Interviewer: How does a small protein grip a site that mixes exposed strand backbone, which needs hydrogen-bond partners, with greasy side chains that need cover? Our target is a phage tail fiber protein from Amycolatopsis, possibly a single domain of it.

The target sequence: MPSGLKTAEAARLINASIRGTAYVAPTGASKVELTTTAPSATANGTPVSGGSYADQTYPTSGDTATGSISNNSAISFGPMPAATVVGANLKDSGGTPRYSWWGTLGTSITTLAGDLVTFAPGALTFSLNNTP

The starting minibinder, of 63 residues: DDDDDDDDDDDWISIRMIIELTTPDGTKFTIVFEHRRNRNGDEIERVYLDPEQKAAFEARLAA

Here is the predicted structure of the unmutated complex.
């Protein structure tokens, strides 16, 4: 049960692609949110809080021509609080953020205060059914 | 890692995460997580932490 689209995002995509309902774009940049309890398609879990933790922008340089996209530059969280990170969400920058993706880690990552958590360029990849 | 996937690895929805944890003294640990669901509905999950890094990571947490 480790990852997928939020139910609302899956609905937006299906309604757009099959019914022609306009897909309303996310507000501003997409951000990565780390969690200490597992997110799901319908629940976001508990975001990391404390330390200098802040949600980080998911950086891209343009539209993908495939069903896959990766971060084009590093994403660094921290300095982290002491935390056990078990999952992540992707959300927009709205005042009430709109969530689109979720994932759980197969194992938890325990940080101590002062640790950095980094995705190098290309290290966080999202894909929709695009296998040849 | 010699064998390519003999089936398509990105059948439906996937997220791949390669995470680097850096301690205040500059020590780094790399953790790879992949989750995919293939066209048959099977979930494939791969978690990798180099054995030497795993031992150091676990020792750090036990201290």
């Amino acid at each position: 049960m480790p990852s997928g689209l939020k139910t609302a995002e899956a609905a937006r995509l299906i309604n757009a692609s099959i019914r022609g309902t306009a897909y309303v774009a996310p507000t501003g940049a997409s951000k990565v949110e780390l969690t200490t309890t597992a997110p799901s398609a319908t629940a976001n879990g508990t975001p990391v809080s404390g330390g200098s933790y802040a949600d980080q922008t998911y950086p891209t340089s343009g539209d993908t021509a495939t069903g896959s996209i990766s971060n084009n530059s590093a994403i660094s969280f921290g300095p982290m609080p002491a935390a056990t990170v078990v999952g992540a969400n992707l959300k927009d920058s709205g005042g009430t953020p709109r969530y689109s993706w979720w994932g759980t880690l197969g194992t938890s990552i325990t940080t101590l205060a002062g640790d950095l958590v980094t995705f190098a360029p290309g290290a966080l990849t999202f894909s929709l059914n695009n296998t040849p | 890692d010699d064998d390519d996937d003999d089936d398509d690895d990105d059948d439906w929805i996937s997220i791949r995460m390669i995470i680097e944890l850096t301690t205040p003294d500059g020590t780094k640990f790399t953790i790879v997580f992949e989750h995919r669901r293939n066209r048959n509905g099977d979930e494939i999950e791969r978690v990798y932490l180099d054995p030497e890094q795993k031992a150091a990571f676990e020792a750090r947490l036990a201290a």

Designer: The binder's first strand, from W12 to T22, pairs with target backbone between L116 and N129. Its second and third strands lie against the target's N-terminus and the loop around G106, while a helix reaches target T110, L112 and D115. All the structures and outcomes here are computed, with predicted complexes judged at their interface; nothing is measured.

Interviewer: The first trial makes I13L and F33E. What do the original residues touch?

Designer: I13, in the first strand, sits against target G4, L5 and W101; F33, in the second, against target L105 and G106. The pair is predicted to boost binding and becomes the current lead. Leucine additionally reaches target L128, while glutamate keeps L105 and hydrogen-bonds to the G106 and T107 backbone. Either edit could be responsible.

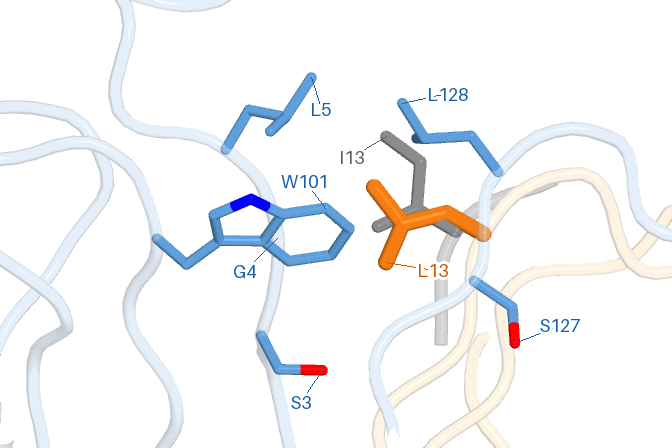
I13L near target G4, L5, W101 and L128, with the old side chain gray, the new one orange and target residues blue. Dashes in these pictures mark polar contacts in a single prediction; the text counts only contacts that most of the models share.

Interviewer: What about P24K with E33N?

Designer: P24, in a loop, rests on target G114, and E33 holds the target's G106 loop. These edits are predicted to diminish binding. No reliable pose emerges, so there are no contacts to explain why.

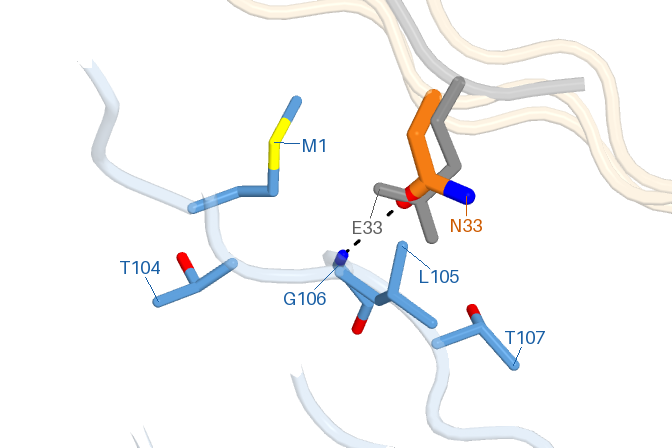
E33N beside target L105, G106 and T107.

Interviewer: And F57Y, in the helix?

Designer: F57 only grazes target T110. Predicted binding is essentially unchanged, so phenylalanine stays. Tyrosine hydrogen-bonds to the T110 backbone, which may merely replace a bond to water.

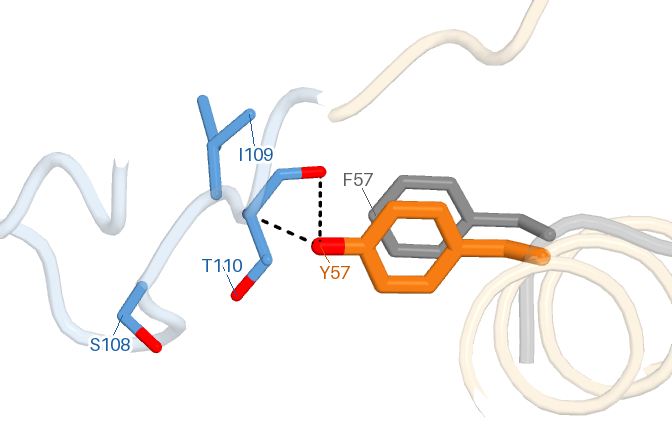
F57Y near target S108, I109 and T110.

Interviewer: How do I15V and E33L fare?

Designer: I15, in the first strand, lies against target W101 and F126, while E33 bonds to the target loop. The model predicts diminished binding. Valine keeps both aromatic partners and adds target S3; leucine keeps target L105 but cannot make the side-chain hydrogen bonds. Their loss may be the cost, though the smaller valine could contribute.

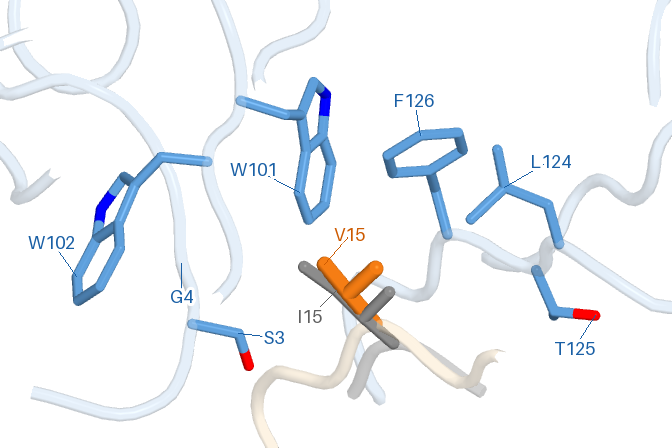
I15V near target S3, W101 and F126.

Interviewer: Suppose the third strand takes D42G and I44P?

Designer: D42 has no lasting target partner, and I44 touches target M1. Binding is predicted to diminish. Proline still meets M1, and binder R46 gains bonds to the backbone of target T107 and S108. Glycine and proline both tend to destabilize strands, so the cost may lie in the binder's fold.

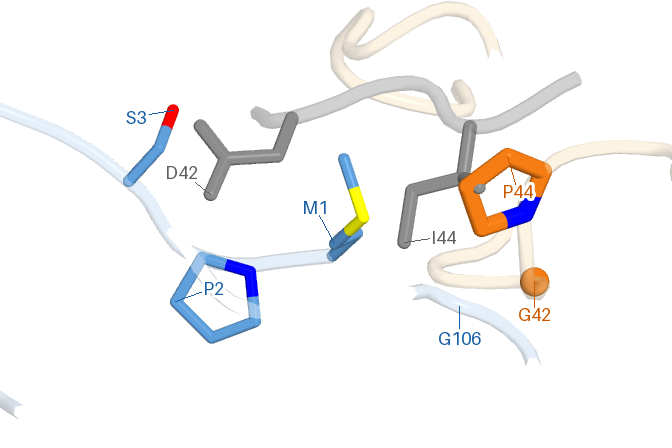
D42G and I44P with target M1, P2, S3 and G106.

Interviewer: What happens with D11L and L13T?

Designer: Loop residue D11 brushes target N129 and N130, and L13 nestles among target G4, L5, W101 and L128. This pair is expected to diminish binding. L11 finds no stable partner, and T13 only skims target S127. Losing the hydrophobic cluster is a plausible cause.

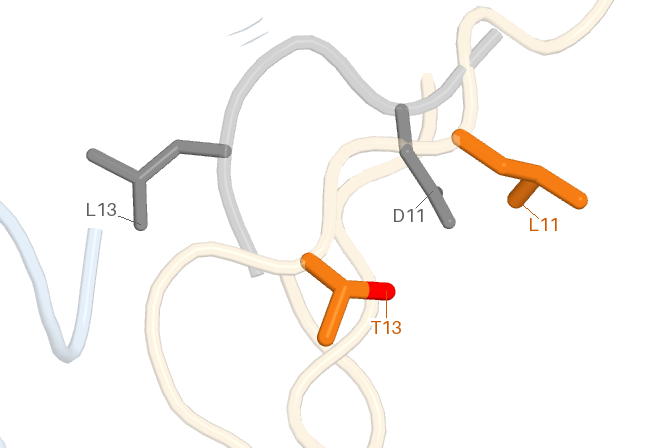
L13T and D11L, with the old binder laid onto the new pose.

Interviewer: And I18M alone?

Designer: I18, in the first strand, pairs with the backbone of target A123 and leans against it. Methionine is predicted to diminish binding. Both contacts persist, so they offer no explanation; perhaps the beta-branched isoleucine holds the strand's shape better.

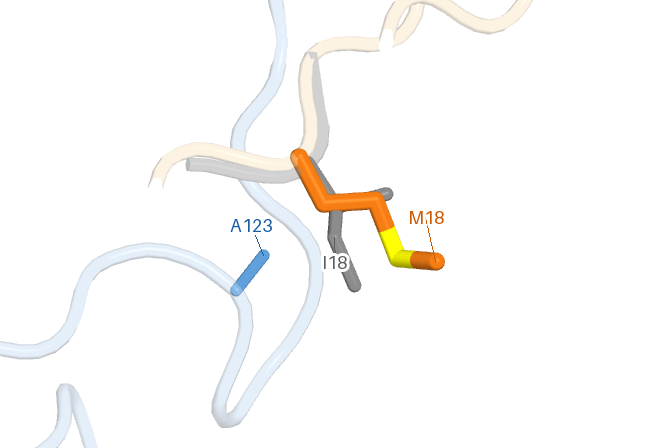
I18M beside target A123.

Interviewer: What do W12V and R37I do?

Designer: W12 pairs with the backbone of target N129, and R37, in the second strand, bonds to that of target S3. Together the edits are predicted to boost binding, and both join the current lead. Valine preserves the pairing, isoleucine just grazes S3, and binder F57 and L61 settle against target T110 and L112, respectively. Strand-favoring residues may seat the binder better, but neither edit is isolated.

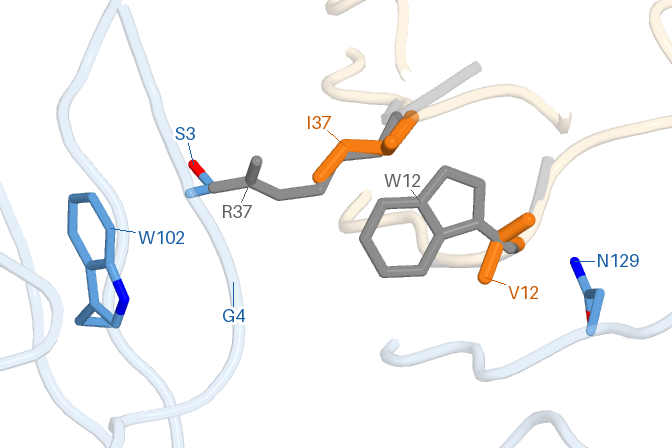
W12V and R37I with target S3, G4, W102 and N129.

Interviewer: How about E33F with R60N?

Designer: E33 bonds to target G106 and T107, while R60, in the helix, lies on target L112 and forms a salt bridge with D115. Predicted binding diminishes sharply, and the binder cannot be placed with confidence. Removing polar anchors from separate patches at once may be too costly.

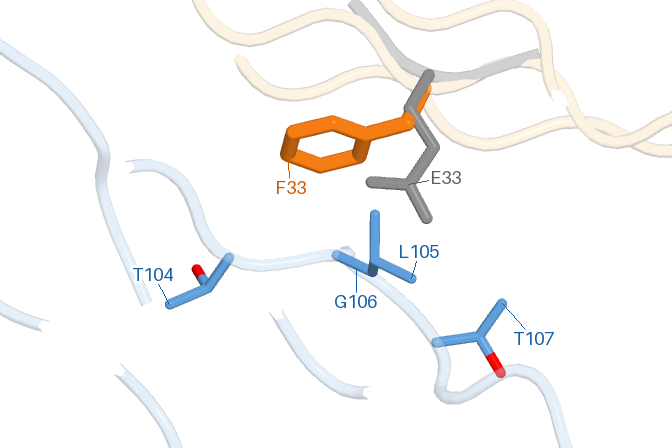
E33F beside target T104, L105, G106 and T107.

Interviewer: And I37L?

Designer: I37 makes only glancing contact with target S3. Leucine is predicted to diminish binding greatly. It has no consistent target contact, and binder F57 leaves target T110, although binder D11 and I15 gain contacts. That hardly explains so large an effect; isoleucine may support the binder's own sheet.

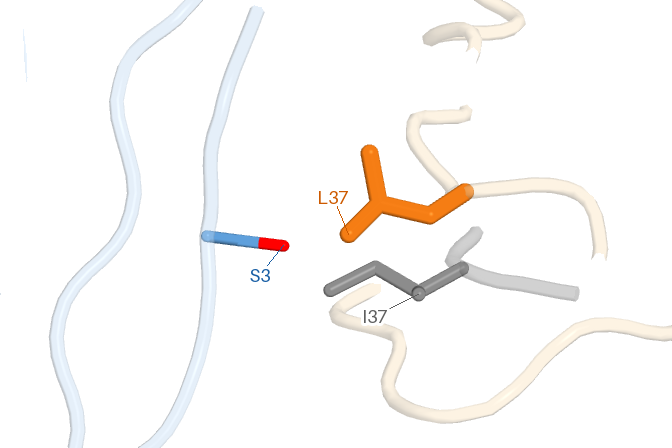
I37L near target S3.

Interviewer: What follows from V12I and E33Y?

Designer: V12 pairs with target N129, and E33 bonds to the target's G106 and T107 backbone. Binding is expected to diminish steeply. Isoleucine keeps the pairing. Tyrosine lies along the loop but bonds to the backbone of target M1 and T104 instead, and binder E45 loses its bond to G106. The bulky ring may disturb the fit, though V12I could share the blame.

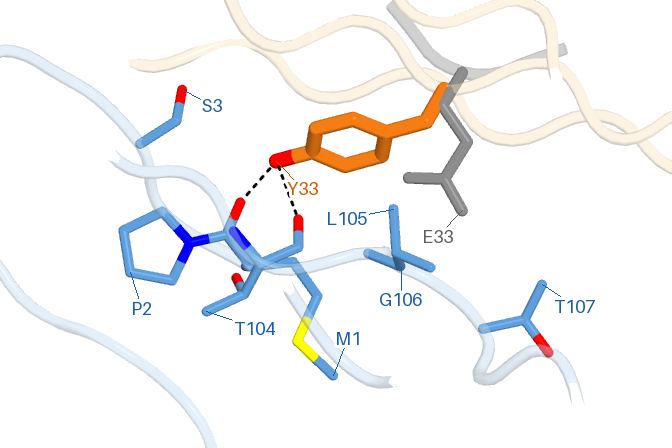
E33Y among target M1, T104, L105 and G106.

Interviewer: What does F57Y do on the current lead?

Designer: F57 now rests against target T110, and here the edit is predicted to diminish binding. Tyrosine only skims target S108, I109 and T110. The same edit was neutral earlier, perhaps because there was little packing to lose.

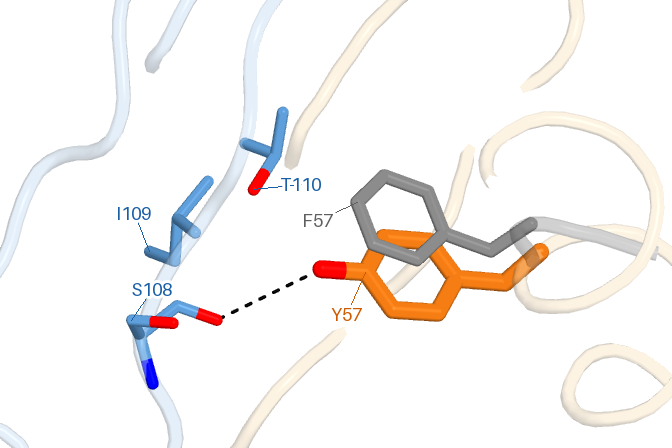
F57Y alongside target S108, I109 and T110.

Interviewer: And E33H with V47L?

Designer: E33 bonds to target G106 and T107, and V47, in the third strand, touches G106. The prediction is diminished binding. Histidine retains the G106 bond but not the one to T107, while leucine shifts onto T107. Either change could loosen the fit around this loop.

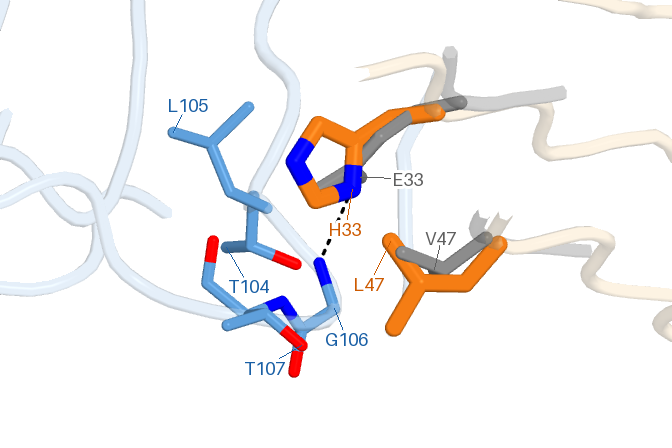
E33H and V47L beside target L105, G106 and T107.

Interviewer: What about D11P with V47T?

Designer: D11 lightly touches target N129 and N130, and V47 sits on target G106. These edits are predicted to diminish binding. Proline grazes N129, threonine scarcely reaches the loop, and binder E43 loses target P2. Weaker packing from the third strand is a possible reason.

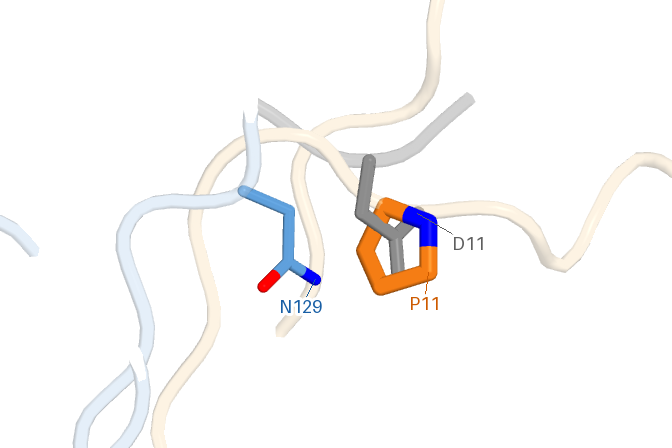
D11P near target N129.

Interviewer: How does E45T fare?

Designer: E45, in the third strand, touches target M1 and bonds to the backbone of target G106. Threonine is predicted to boost binding and enters the current lead. It bonds to the M1 backbone instead. A short, uncharged, strand-favoring residue may fit better where binder E33 already serves the loop.

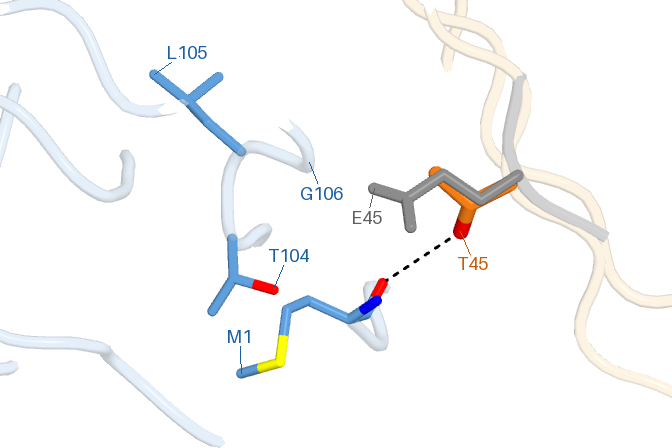
E45T with target M1, T104, L105 and G106.

Interviewer: And L13Q with E20L?

Designer: L13 contacts target G4, W101 and L128; E20, along the same strand, pairs with target T118. Predicted binding diminishes. Glutamine keeps W101 and L128 and bonds to the backbone of target S3, while leucine adds packing against T118. Placing a polar amide among hydrophobic groups may cost more than those contacts return.

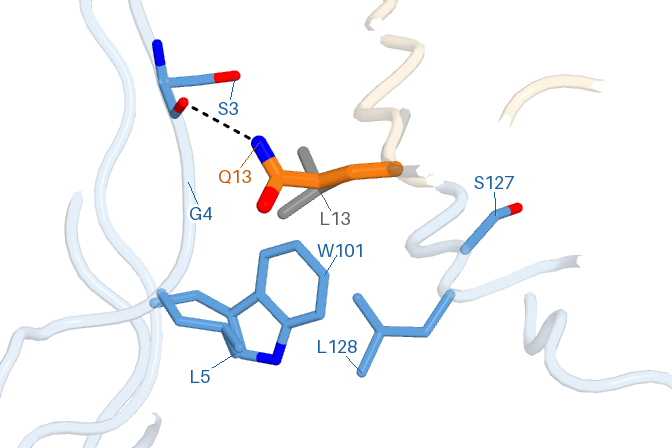
L13Q near target S3, G4, W101 and L128.

Interviewer: What does T23A do?

Designer: T23, at the end of the first strand, just brushes target D115. Alanine is predicted to boost binding and is kept. It too only brushes D115, but binder L21 moves from D115 to target I109 and V117, and binder I31 gains target T107, while binder T45 loses its bond to M1. The smaller residue may let L21 reach more suitable, hydrophobic partners.

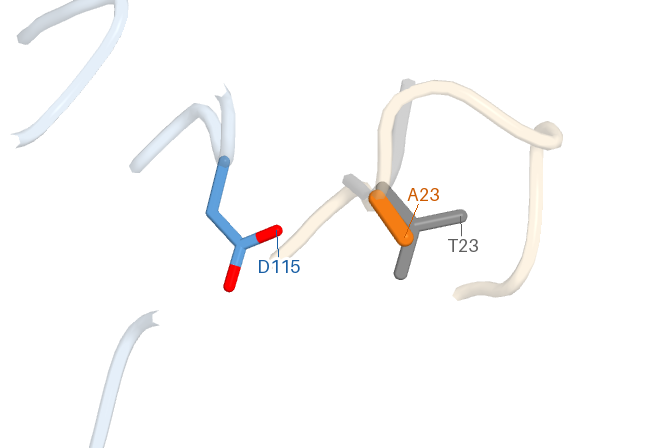
T23A beside target D115.

Interviewer: Which design comes out best overall?

Designer: The one carrying W12V, I13L, T23A, F33E, R37I and E45T. Together these edits are predicted to boost binding greatly over the start, with a confidently modelled interface.

Its sequence: DDDDDDDDDDDVLSIRMIIELTAPDGTKFTIVEEHRINRNGDEITRVYLDPEQKAAFEARLAA

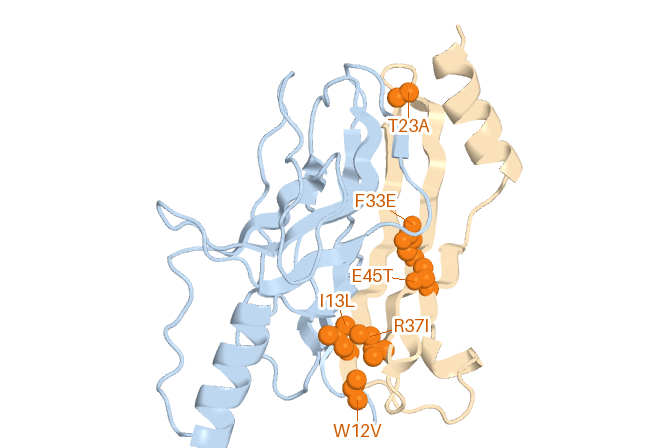
The final complex, with the target pale blue, the binder pale orange and side chains that differ from the start as orange spheres.

Interviewer: So what does this target want from a binder?

Designer: The predictions favor a strand whose even positions, 12 through 22, pair with the target's backbone. Between them, hydrophobic L13, I15, M17, I19 and L21 cover target W101, L105, I109, V117, F119, F126 and L128. At binder position 33 they favor glutamate, bonding to the target's G106 and T107 backbone. Every replacement there fares worse, though each comes with another edit. Binder V47 covers the same loop, and in the helix R60 pairs with target D115 while L61 meets T110 and L112.

Around that core, the predictions favor isoleucine at binder positions 18 and 37, threonine at 45, alanine at 23 and phenylalanine at 57. With the caution that paired edits require, they argue against polar residues at 13, aromatic rings at 33, and glycine or proline in the third strand. An extra hydrogen bond alone is no assurance of better predicted binding.